The target was an AcrR family transcriptional regulator from Streptosporangiaceae.

Target sequence: MTDEQRRRRGRPRSEQAHDAVLAAARELLAEVGYARLTIEGVAARAGVGKTTIYRWWSSKAELVAEILYRPISIEEIPESGSPRDDLAANIRLIVEPFTDPWYGPALTGARNDLNADPEGQKAFQAQIMSGRRDTGRAVFQRLVDAGDLPPDTDVDYLIDVMSGLLVYRGAIWRQPITEEDVRKLVALLVDGRPPRRTPS

Starting nanobody, numbered sequentially along the chain: QVQLVETGGGLVQPGGSLRLSCTASGFSISNRRATWYRQAPGKQRELVAVIFSLGGSTNYTDSVRGRFTISRDNTKNMVYLQMNSLKPEDTAVYYCNVAFEPSWGQGTQVTVSS

Co-folded model of the target and the binder:
Amino acid sequence: MTDEQRRRRGRPRSEQAHDAVLAAARELLAEVGYARLTIEGVAARAGVGKTTIYRWWSSKAELVAEILYRPISIEEIPESGSPRDDLAANIRLIVEPFTDPWYGPALTGARNDLNADPEGQKAFQAQIMSGRRDTGRAVFQRLVDAGDLPPDTDVDYLIDVMSGLLVYRGAIWRQPITEEDVRKLVALLVDGRPPRRTPS
Amino acid sequence: QVQLVETGGGLVQPGGSLRLSCTASGFSISNRRATWYRQAPGKQRELVAVIFSLGGSTNYTDSVRGRFTISRDNTKNMVYLQMNSLKPEDTAVYYCNVAFEPSWGQGTQVTVSS
């Protein structure tokens, strides 16, 4: 038995309940989709009351947004010694969840509902989106530090270009994003040259 | 129940090799990235290697690139780490993780000593 397992057993009861709600909601989301997901259903699956869930999330949309974005916003990218490879890994991190057919529809549904929920949008921006942007900044900063990008590069703009394309492809157009697409996007972001079609 | 179990650790001389295995139960690792982390005494857990579901692409931290190989067998629900040319600084407890699973296993100890 490891020291980590002992630490996990000693965690506050509220942390365990919070994680149980996220796990239950993720399972239900995959089973029934965003439109049919209910807070009552999540509460029942997680073994908690609805009021417990509403202490942490103001709406279904806020809860789902955390499920969709938290793994991306808090996971690190390996420092491989190649900043370009690190950028490719960051793109793969963003793309991978879209291989689940429920993910894209859930993203668009949750984002649409958050646009109508100022409290949930404020919480989402403060807790989830800033962390995701920090991860992207770190990767692009390594490119700047290596001399692959100019020192005055507008990194936030490049993050917006990267994220916008991947969400558009994955959630709206619903087209597969391939390793060739990853390579093209890295070349565009770093070298600024138009990608060319691969000869057959 | 959802569980990750790491095995294959041990004591080995510098220059030696070990193969770590991670068995996942209660969920499928298909279509999910898998990651090996390690934690040396008194240090923060660090990412070692990742294998993505997209094309099976891999990335490694600089200190292990060229020496370690991450792989997976989706039919056995397993992730592997082949560690070659082991160095004393590779001494750590090694953990696997799979995307969207908050659980951690107990880890497996790797000790490289002259």
């Amino acid at each position: 038995m490891t020291d980590e397992q002992r630490r996990r057993r000693g965690r506050p009861r509220s942390e365990q309940a919070h994680d149980a709600v996220l796990a239950a909601a993720r399972e239900l989301l995959a089973e029934v989709g965003y439109a049919r997901l209910t807070i009552e259903g999540v509460a029942a699956r997680a073994g908690v009351g609805k009021t417990t869930i509403y202490r942490w999330w103001s709406s279904k949309a806020e809860l789902v947004a955390e499920i969709l974005y938290r793994p991306i916003s808090i996971e690190e990218i390996p420092e491989s010694g190649s900043p370009r490879d690190d950028l490719a890994a960051n793109i793969r991190l963003i793309v991978e969840p879209f291989t689940d057919p429920w993910y894209g529809p859930a993203l668009t549904g949750a984002r649409n509902d958050l646009n109508a929920d100022p409290e949930g949008q404020k919480a989402f921006q403060a807790q989830i989106m800033s962390g995701r942007r920090d991860t992207g900044r770190a990767v692009f900063q390594r490119l700047v530090d290596a001399g692959d990008l100019p020192p005055d590069t507008d990194v936030d703009y490049l993050i917006d270009v990267m994220s916008g394309l991947l969400v558009y492809r994955g959630a709206i157009w619903r087209q597969p994003i391939t390793e060739e697409d990853v390579r093209k996007l890295v070349a565009l972001l770093v070298d600024g040259r138009p990608p060319r079609r691969t000869p057959s | 129940q959802v569980q990750l179990v790491e095995t294959g650790g041990g004591l080995v001389q510098p220059g030696g090799s070990l193969r770590l295995s991670c068995t996942a139960s209660g969920f499928s690792i298909s279509n999910r990235r898998a990651t090996w982390y390690r934690q040396a005494p008194g240090k923060q857990r660090e990412l070692v290697a990742v294998i993505f579901s997209l094309g099976g692409s891999t990335n490694y931290t600089d200190s292990v690139r060229g020496r370690f190989t991450i792989s997976r067998d989706n039919t056995k629900n397993m992730v592997y780490l082949q560690m070659n040319s082991l160095k004393p600084e590779d001494t750590a407890v090694y953990y696997c993780n799979v995307a969207f699973e908050p659980s951690w296993g107990q880890g497996t100890q790797v000790t490289v000593s002259s």

All the structures and binding effects here were computed, and none was measured.

## Design 1: Position 33

We begin in the nanobody's CDR1, with valine in place of Arg33. The arginine packed against the target's Leu93 and Glu96, and held Glu96 through a salt bridge and a backbone hydrogen bond. Built from the starting design, this variant was predicted to be by far the weaker binder. It found no reliable placement on the target, probably because a short, uncharged side chain cannot pair with the glutamate.

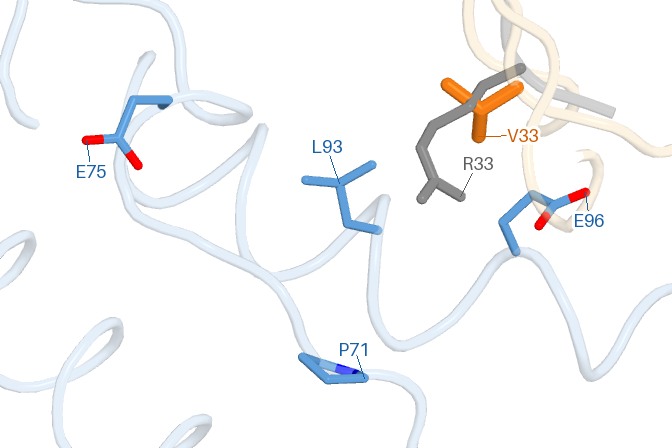
Valine in place of Arg33 near the target's Leu93 and Glu96, with old side chains gray, new ones orange and target residues blue. These views use one predicted model apiece and draw its polar contacts as dashes; the discussion ignores those that don't recur across predictions.

## Design 2: Positions 53 and 103

Next came phenylalanine in place of Ser53 in CDR2, and arginine in place of Ser103 in CDR3. Ser53 hydrogen-bonded to the target's Glu96, while Ser103 had no lasting contact. With both introduced, the predicted verdict was impairment. Phe53 left Glu96 and rested on the target's Thr99, and Arg103 engaged nothing. The bulky ring may have suited this polar spot poorly, though the mutations were not separated.

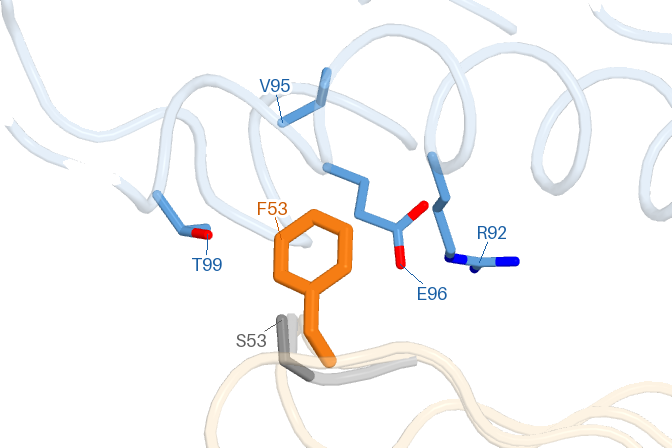
Phenylalanine in place of Ser53, with the target's Arg92, Val95, Glu96 and Thr99.

## Design 3: Position 50

Here glutamate went in place of Val50, a CDR2 residue that leaned against Pro78 in a target loop. The variant was expected to bind far less tightly than the working design, which was still the starting sequence. No convincing complex emerged. Presumably a longer, charged side chain was hard to accommodate beside the nonpolar proline ring.

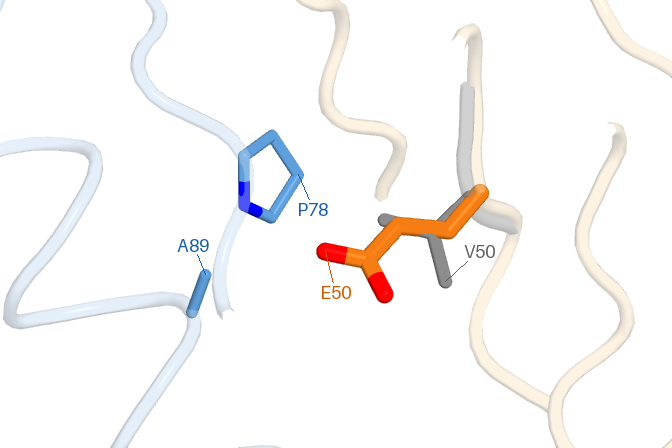
Glutamate in place of Val50, overlaid on the earlier pose near the target's Pro78 and Ala89.

## Design 4: Positions 50 and 54

This design had glycine in place of Val50 and isoleucine in place of Leu54, both in CDR2. The valine touched the target's Pro78, and the leucine lay against its Glu179. Basically, the pair pushed predicted binding sharply downward, and the docking became uncertain. Glycine removes a side chain and isoleucine branches closer to the backbone than leucine, so either could have disturbed the fit.

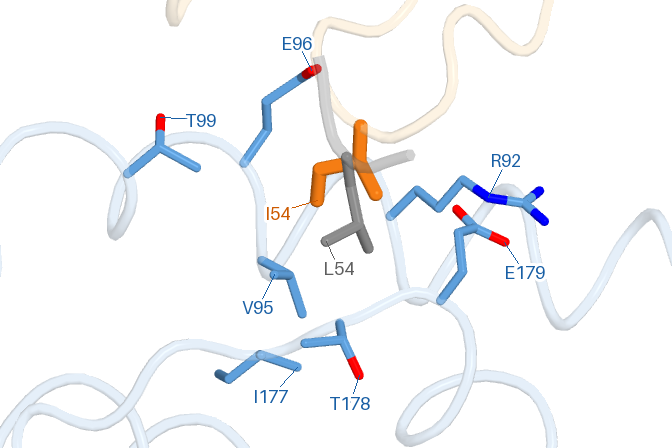
Isoleucine in place of Leu54, with target residues including Arg92, Thr178 and Glu179.

## Design 5: Position 31

Back in CDR1, phenylalanine went in place of Asn31, which only grazed the target's Glu96 and Thr99. Compared with the working design, this binder showed a large loss of predicted affinity. The ring found no steady partner, and the backbone hydrogen bond from the binder's Ser53 to the target's Glu96 disappeared. These small changes did not readily explain so large a drop.

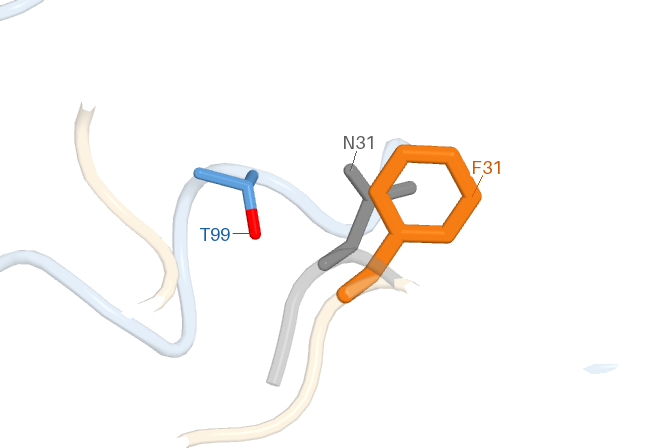
Phenylalanine in place of Asn31, near the target's Thr99.

## Design 6: Position 52

Now consider leucine in place of Phe52. This CDR2 ring sat against Ala89, Arg92 and Leu93 on a target helix. The resulting variant was much the weaker binder in the prediction, with no dependable binding position. Leucine is hydrophobic too, so the likely problem was shape: it lacks the broad, flat face that covered this patch.

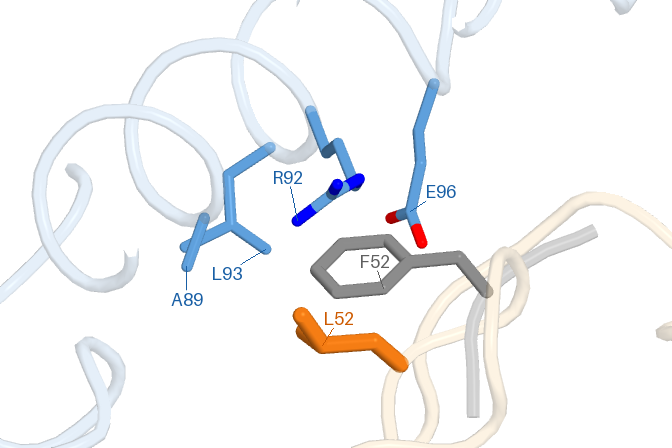
Leucine in place of Phe52, with the target's Ala89, Arg92, Leu93 and Glu96.

## Design 7: Positions 31 and 33

Two CDR1 mutations came together, glutamate in place of Asn31 and asparagine in place of Arg33. Asn31 brushed the target's Glu96 and Thr99, and Arg33 formed the salt bridge to Glu96. The computed verdict was severe impairment, and the complex was left unresolved. Removing a positive charge and adding a negative one near a target glutamate was plausibly unfavorable, though their shares are unknown.

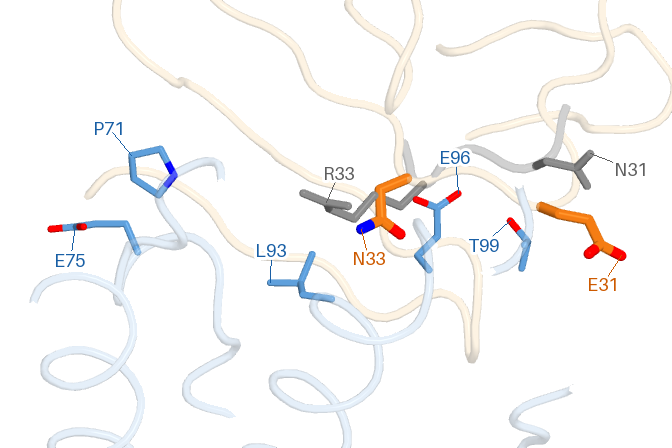
Asparagine in place of Arg33 and glutamate in place of Asn31, near the target's Leu93, Glu96 and Thr99.

## Design 8: Positions 33 and 55

This time proline went in place of Arg33, the partner of the target's Leu93 and Glu96, and arginine in place of Gly55, a CDR2 residue just within reach of its Glu179. The variant was expected to bind much less tightly than the working design. It could not be placed with confidence. Proline has neither a charge nor a backbone NH to offer, and an arginine elsewhere apparently did not compensate.

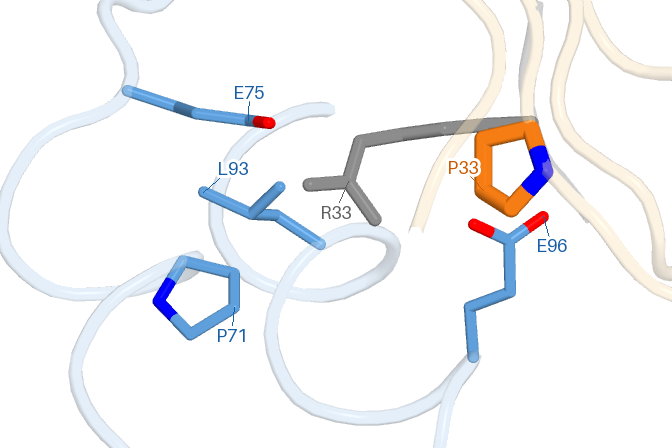
Proline in place of Arg33, superimposed on the earlier pose beside the target's Leu93 and Glu96.

## Design 9: Positions 54 and 57

In CDR2, arginine went in place of Leu54 and glutamate in place of Ser57. Leu54 rested on the target's Glu179, while Ser57 hydrogen-bonded to that glutamate and touched the target's Arg92. Together they drove modelled binding steeply downward, leaving no trustworthy arrangement. Each new charge had an opposite charge nearby, but also a like one, and both side chains may simply have been too long.

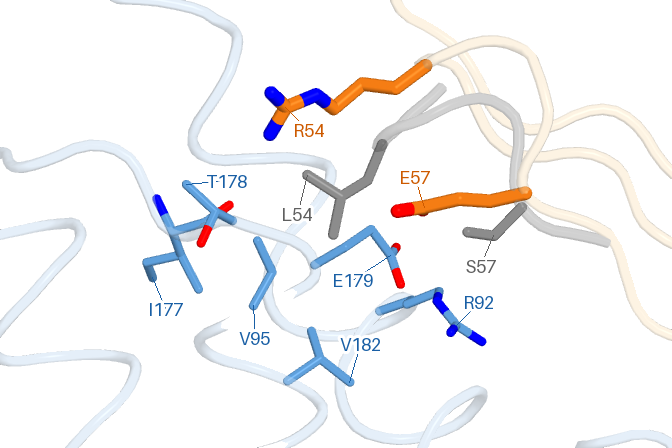
Arginine in place of Leu54 and glutamate in place of Ser57, laid onto the earlier pose near the target's Arg92 and Glu179.

## Design 10: Position 56

Then came aspartate in place of Gly56, a CDR2 residue with no regular target contact. Relative to the working design, this binder showed a gain in predicted affinity, and it became the new working design.

Asp56 did not touch the target either. Elsewhere, the binder's Arg32 no longer sat near the target's like-charged Arg26, and the binder's Ser53 lost its backbone hydrogen bond to Glu96, so that bond was evidently dispensable. Reduced repulsion or a subtly reshaped loop might have helped, but any effect was indirect.

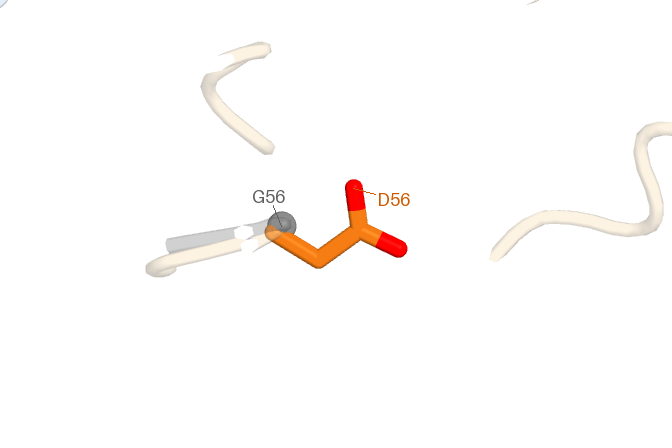
Aspartate in place of Gly56, with no target residue close enough to draw.

## Design 11: Positions 52 and 56

This design carried tyrosine in place of Phe52, which covered the target's Ala89, Arg92 and Leu93, and asparagine in place of the noncontacting Asp56. Built from the new working design, it was predicted to be the weaker binder by a wide margin.

Tyr52 kept Ala89 and Arg92 but lost Leu93, and Asn56 touched nothing. The binder's Val50 came off the target's Pro78, although its Arg65 gained a salt bridge to the target's Asp85. The added hydroxyl may have shifted the packing, but losing the charge at 56 could also have mattered.

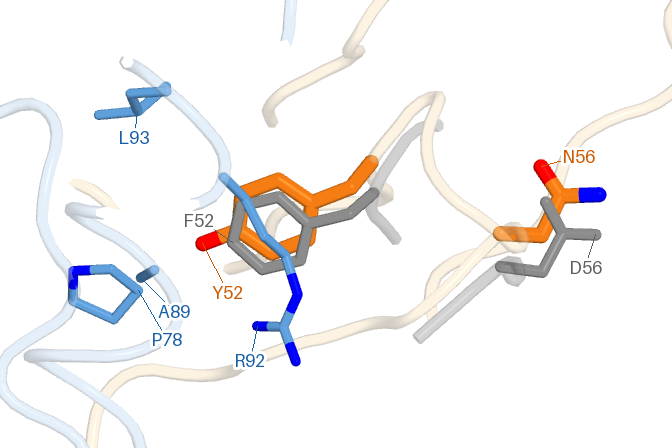
Tyrosine in place of Phe52 and asparagine in place of Asp56, with the target's Pro78, Ala89, Arg92 and Leu93.

## Design 12: Positions 57 and 100

Here we had glutamine in place of Ser57, which contacted the target's Arg92 and Glu179, and tyrosine in place of Phe100, a CDR3 residue lying against its Arg26. With these introduced, the prediction was heavy impairment, and no clear binding mode remained. Glutamine can still hydrogen-bond but may have overfilled the serine's space. The tyrosine's part could not be separated out.

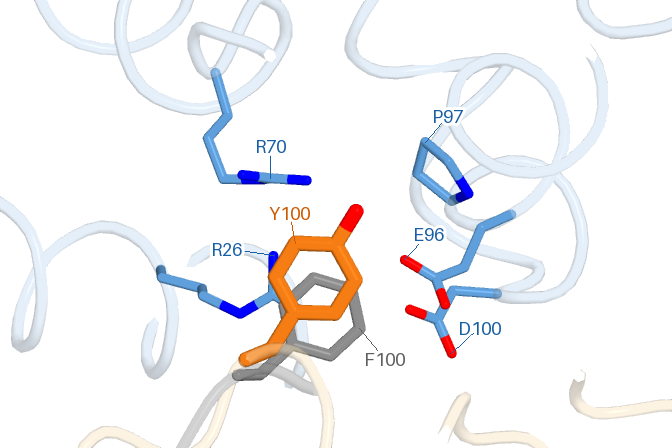
Tyrosine in place of Phe100, overlaid on the earlier pose near the target's Arg26, Glu96 and Pro97.

## Design 13: Position 33

Valine in place of Arg33 returned, now alongside Asp56. In this working design the arginine bridged to the target's Glu76 and Glu96, packed on Leu93 and lay near the like-charged Arg70. The variant was expected to bind far less tightly.

This time the complex held together, which was instructive. Val33 still packed against Leu93 and Glu96, and the binder's Phe100 reached Glu96, but the salt bridges were gone and the binder's Arg32 was back near the target's Arg26. Packing alone apparently could not replace the positive charge.

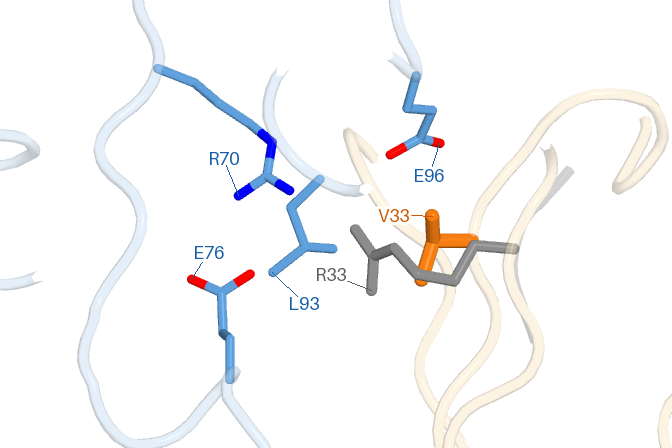
Valine in place of Arg33, with the target's Arg70, Glu76, Leu93 and Glu96.

## Design 14: Position 57

Next was phenylalanine in place of Ser57, the small residue touching the target's Arg92 and hydrogen-bonding to its Glu179. In short, it sent computed binding a long way down, with no credible docked structure. Because this mutation came alone, it pointed directly at position 57, where a large ring with no hydroxyl probably cost both fit and bonding.

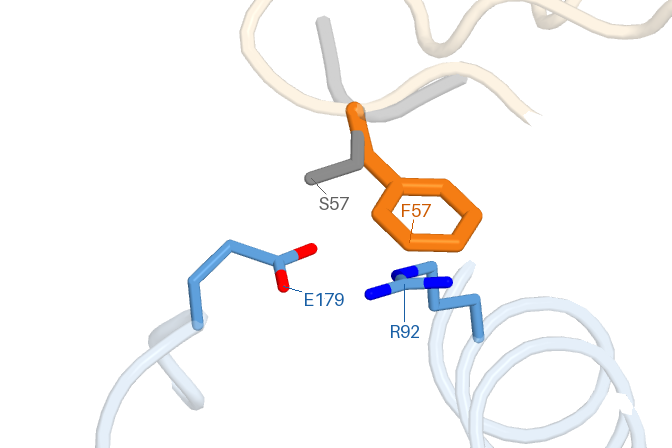
Phenylalanine in place of Ser57, superimposed on the earlier pose with the target's Arg92 and Glu179.

## Design 15: Position 50

Threonine then went in place of Val50, the neighbor of the target's Pro78. Against the working design, this binder showed essentially no change in predicted affinity, and the mutation was not kept.

Thr50 made no steady contact. The binder's Asn59 also left Pro78 and its Arg33 lost the bridge to the target's Glu76, while its Thr61 moved onto Pro78. Threonine has nearly valine's shape, which may explain why it was tolerated where glutamate was not.

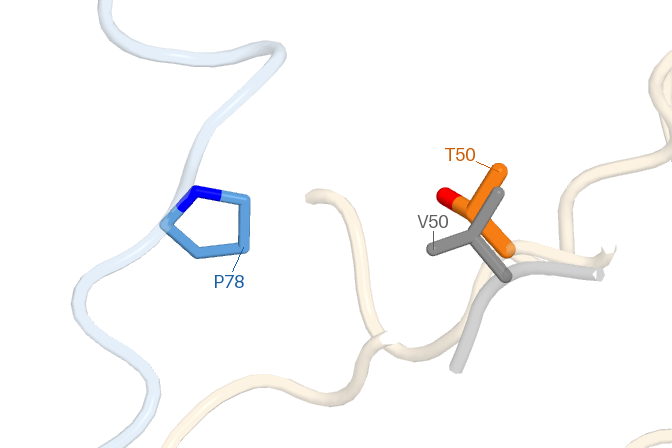
Threonine in place of Val50, beside the target's Pro78.

## Design 16: Positions 53 and 99

This design combined alanine in place of Ser53 with glycine in place of Ala99 in CDR3. By now both original residues only skimmed the target's Glu96. The variant came out as much the weaker predicted binder and had no well-defined position. Such faint contacts hardly accounted for that, though either residue might have supported the shape of its loop.

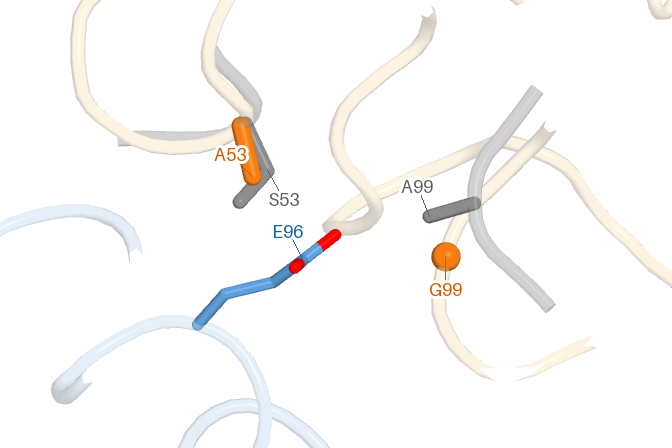
Alanine in place of Ser53 and glycine in place of Ala99, near the target's Glu96.

## Design 17: Positions 55 and 57

In CDR2, isoleucine went in place of Gly55 and proline in place of Ser57. The glycine lightly touched the target's Glu179, to which the serine hydrogen-bonded while resting on Arg92. The modelled verdict was major impairment, without a reliable complex. Both mutations restrict the backbone and proline removes the hydroxyl, so the loop may have been unable to present itself as before.

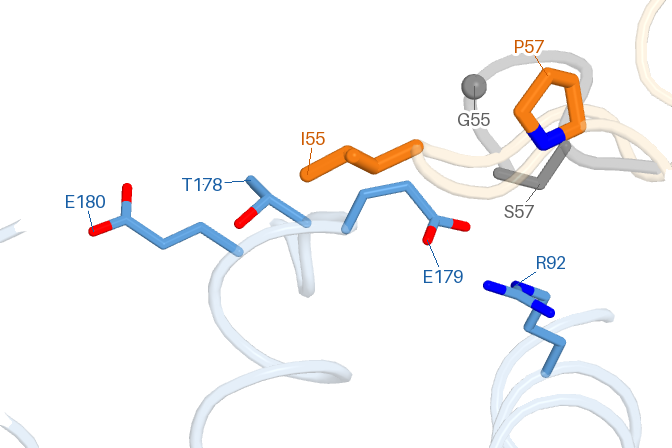
Proline in place of Ser57 and isoleucine in place of Gly55, laid onto the earlier pose near the target's Arg92 and Glu179.

## Design 18: Positions 34 and 100

Here leucine went in place of Ala34, a CDR1 residue with no steady target contact, and glycine in place of Phe100, which lay against the target's Arg26. The variant was expected to bind more tightly than the working design, and both mutations were kept.

Neither new residue made a lasting contact, so the interface offered no direct explanation. Leucine might have steadied CDR1, or removing the ring might have let CDR3 settle, but neither was tested alone.

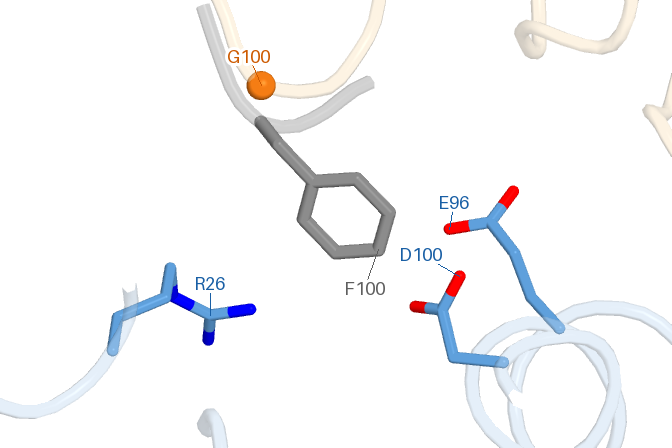
Glycine in place of Phe100, with the target's Arg26, Glu96 and Asp100.

## What the target wanted

Design 18 was the best overall, carrying Leu34, Asp56 and Gly100. Its interface was confidently modelled, and its predicted binding was far better than at the start.

Final sequence: QVQLVETGGGLVQPGGSLRLSCTASGFSISNRRLTWYRQAPGKQRELVAVIFSLGDSTNYTDSVRGRFTISRDNTKNMVYLQMNSLKPEDTAVYYCNVAGEPSWGQGTQVTVSS

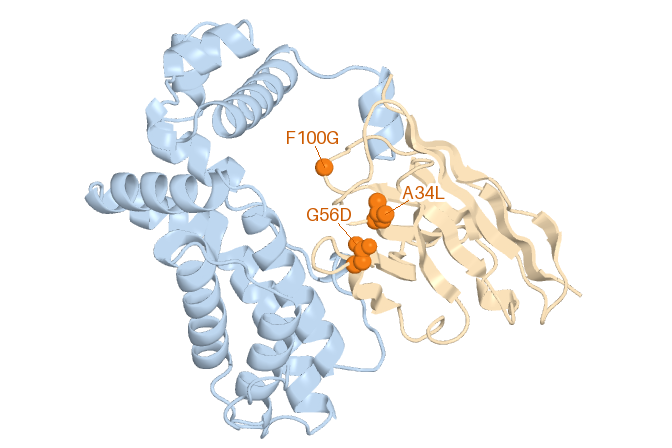
The whole final complex, with the target pale blue, the binder pale orange and side chains that differ from the start as orange spheres.

So what should we take away? The predictions favored a long, positive side chain at binder position 33, where arginine paired with the target's Glu76 and Glu96 and packed on Leu93. They favored phenylalanine at 52, over the target's Ala89, Arg92 and Leu93, and a small hydroxyl-bearing serine at 57, by its Arg92 and Glu179. Position 50 accepted the compact, branched valine or threonine. Leu54 rested on the target's Thr178 and Glu179, though it was never mutated alone.

The binder's Leu47, Asn59, Asp62 and Arg65 held the target from Glu76 to Asp85, through packing and hydrogen bonds to its backbone. No alternatives were tried there.

The predictions argued against losing the charge at 33 or the ring at 52, and against glutamate at 50 or bulky aromatics at 31 and 57. What they favored was keeping the central contacts intact and varying nearby positions, such as 56 or the pair 34 and 100, where the retained residues made no steady contact with the target.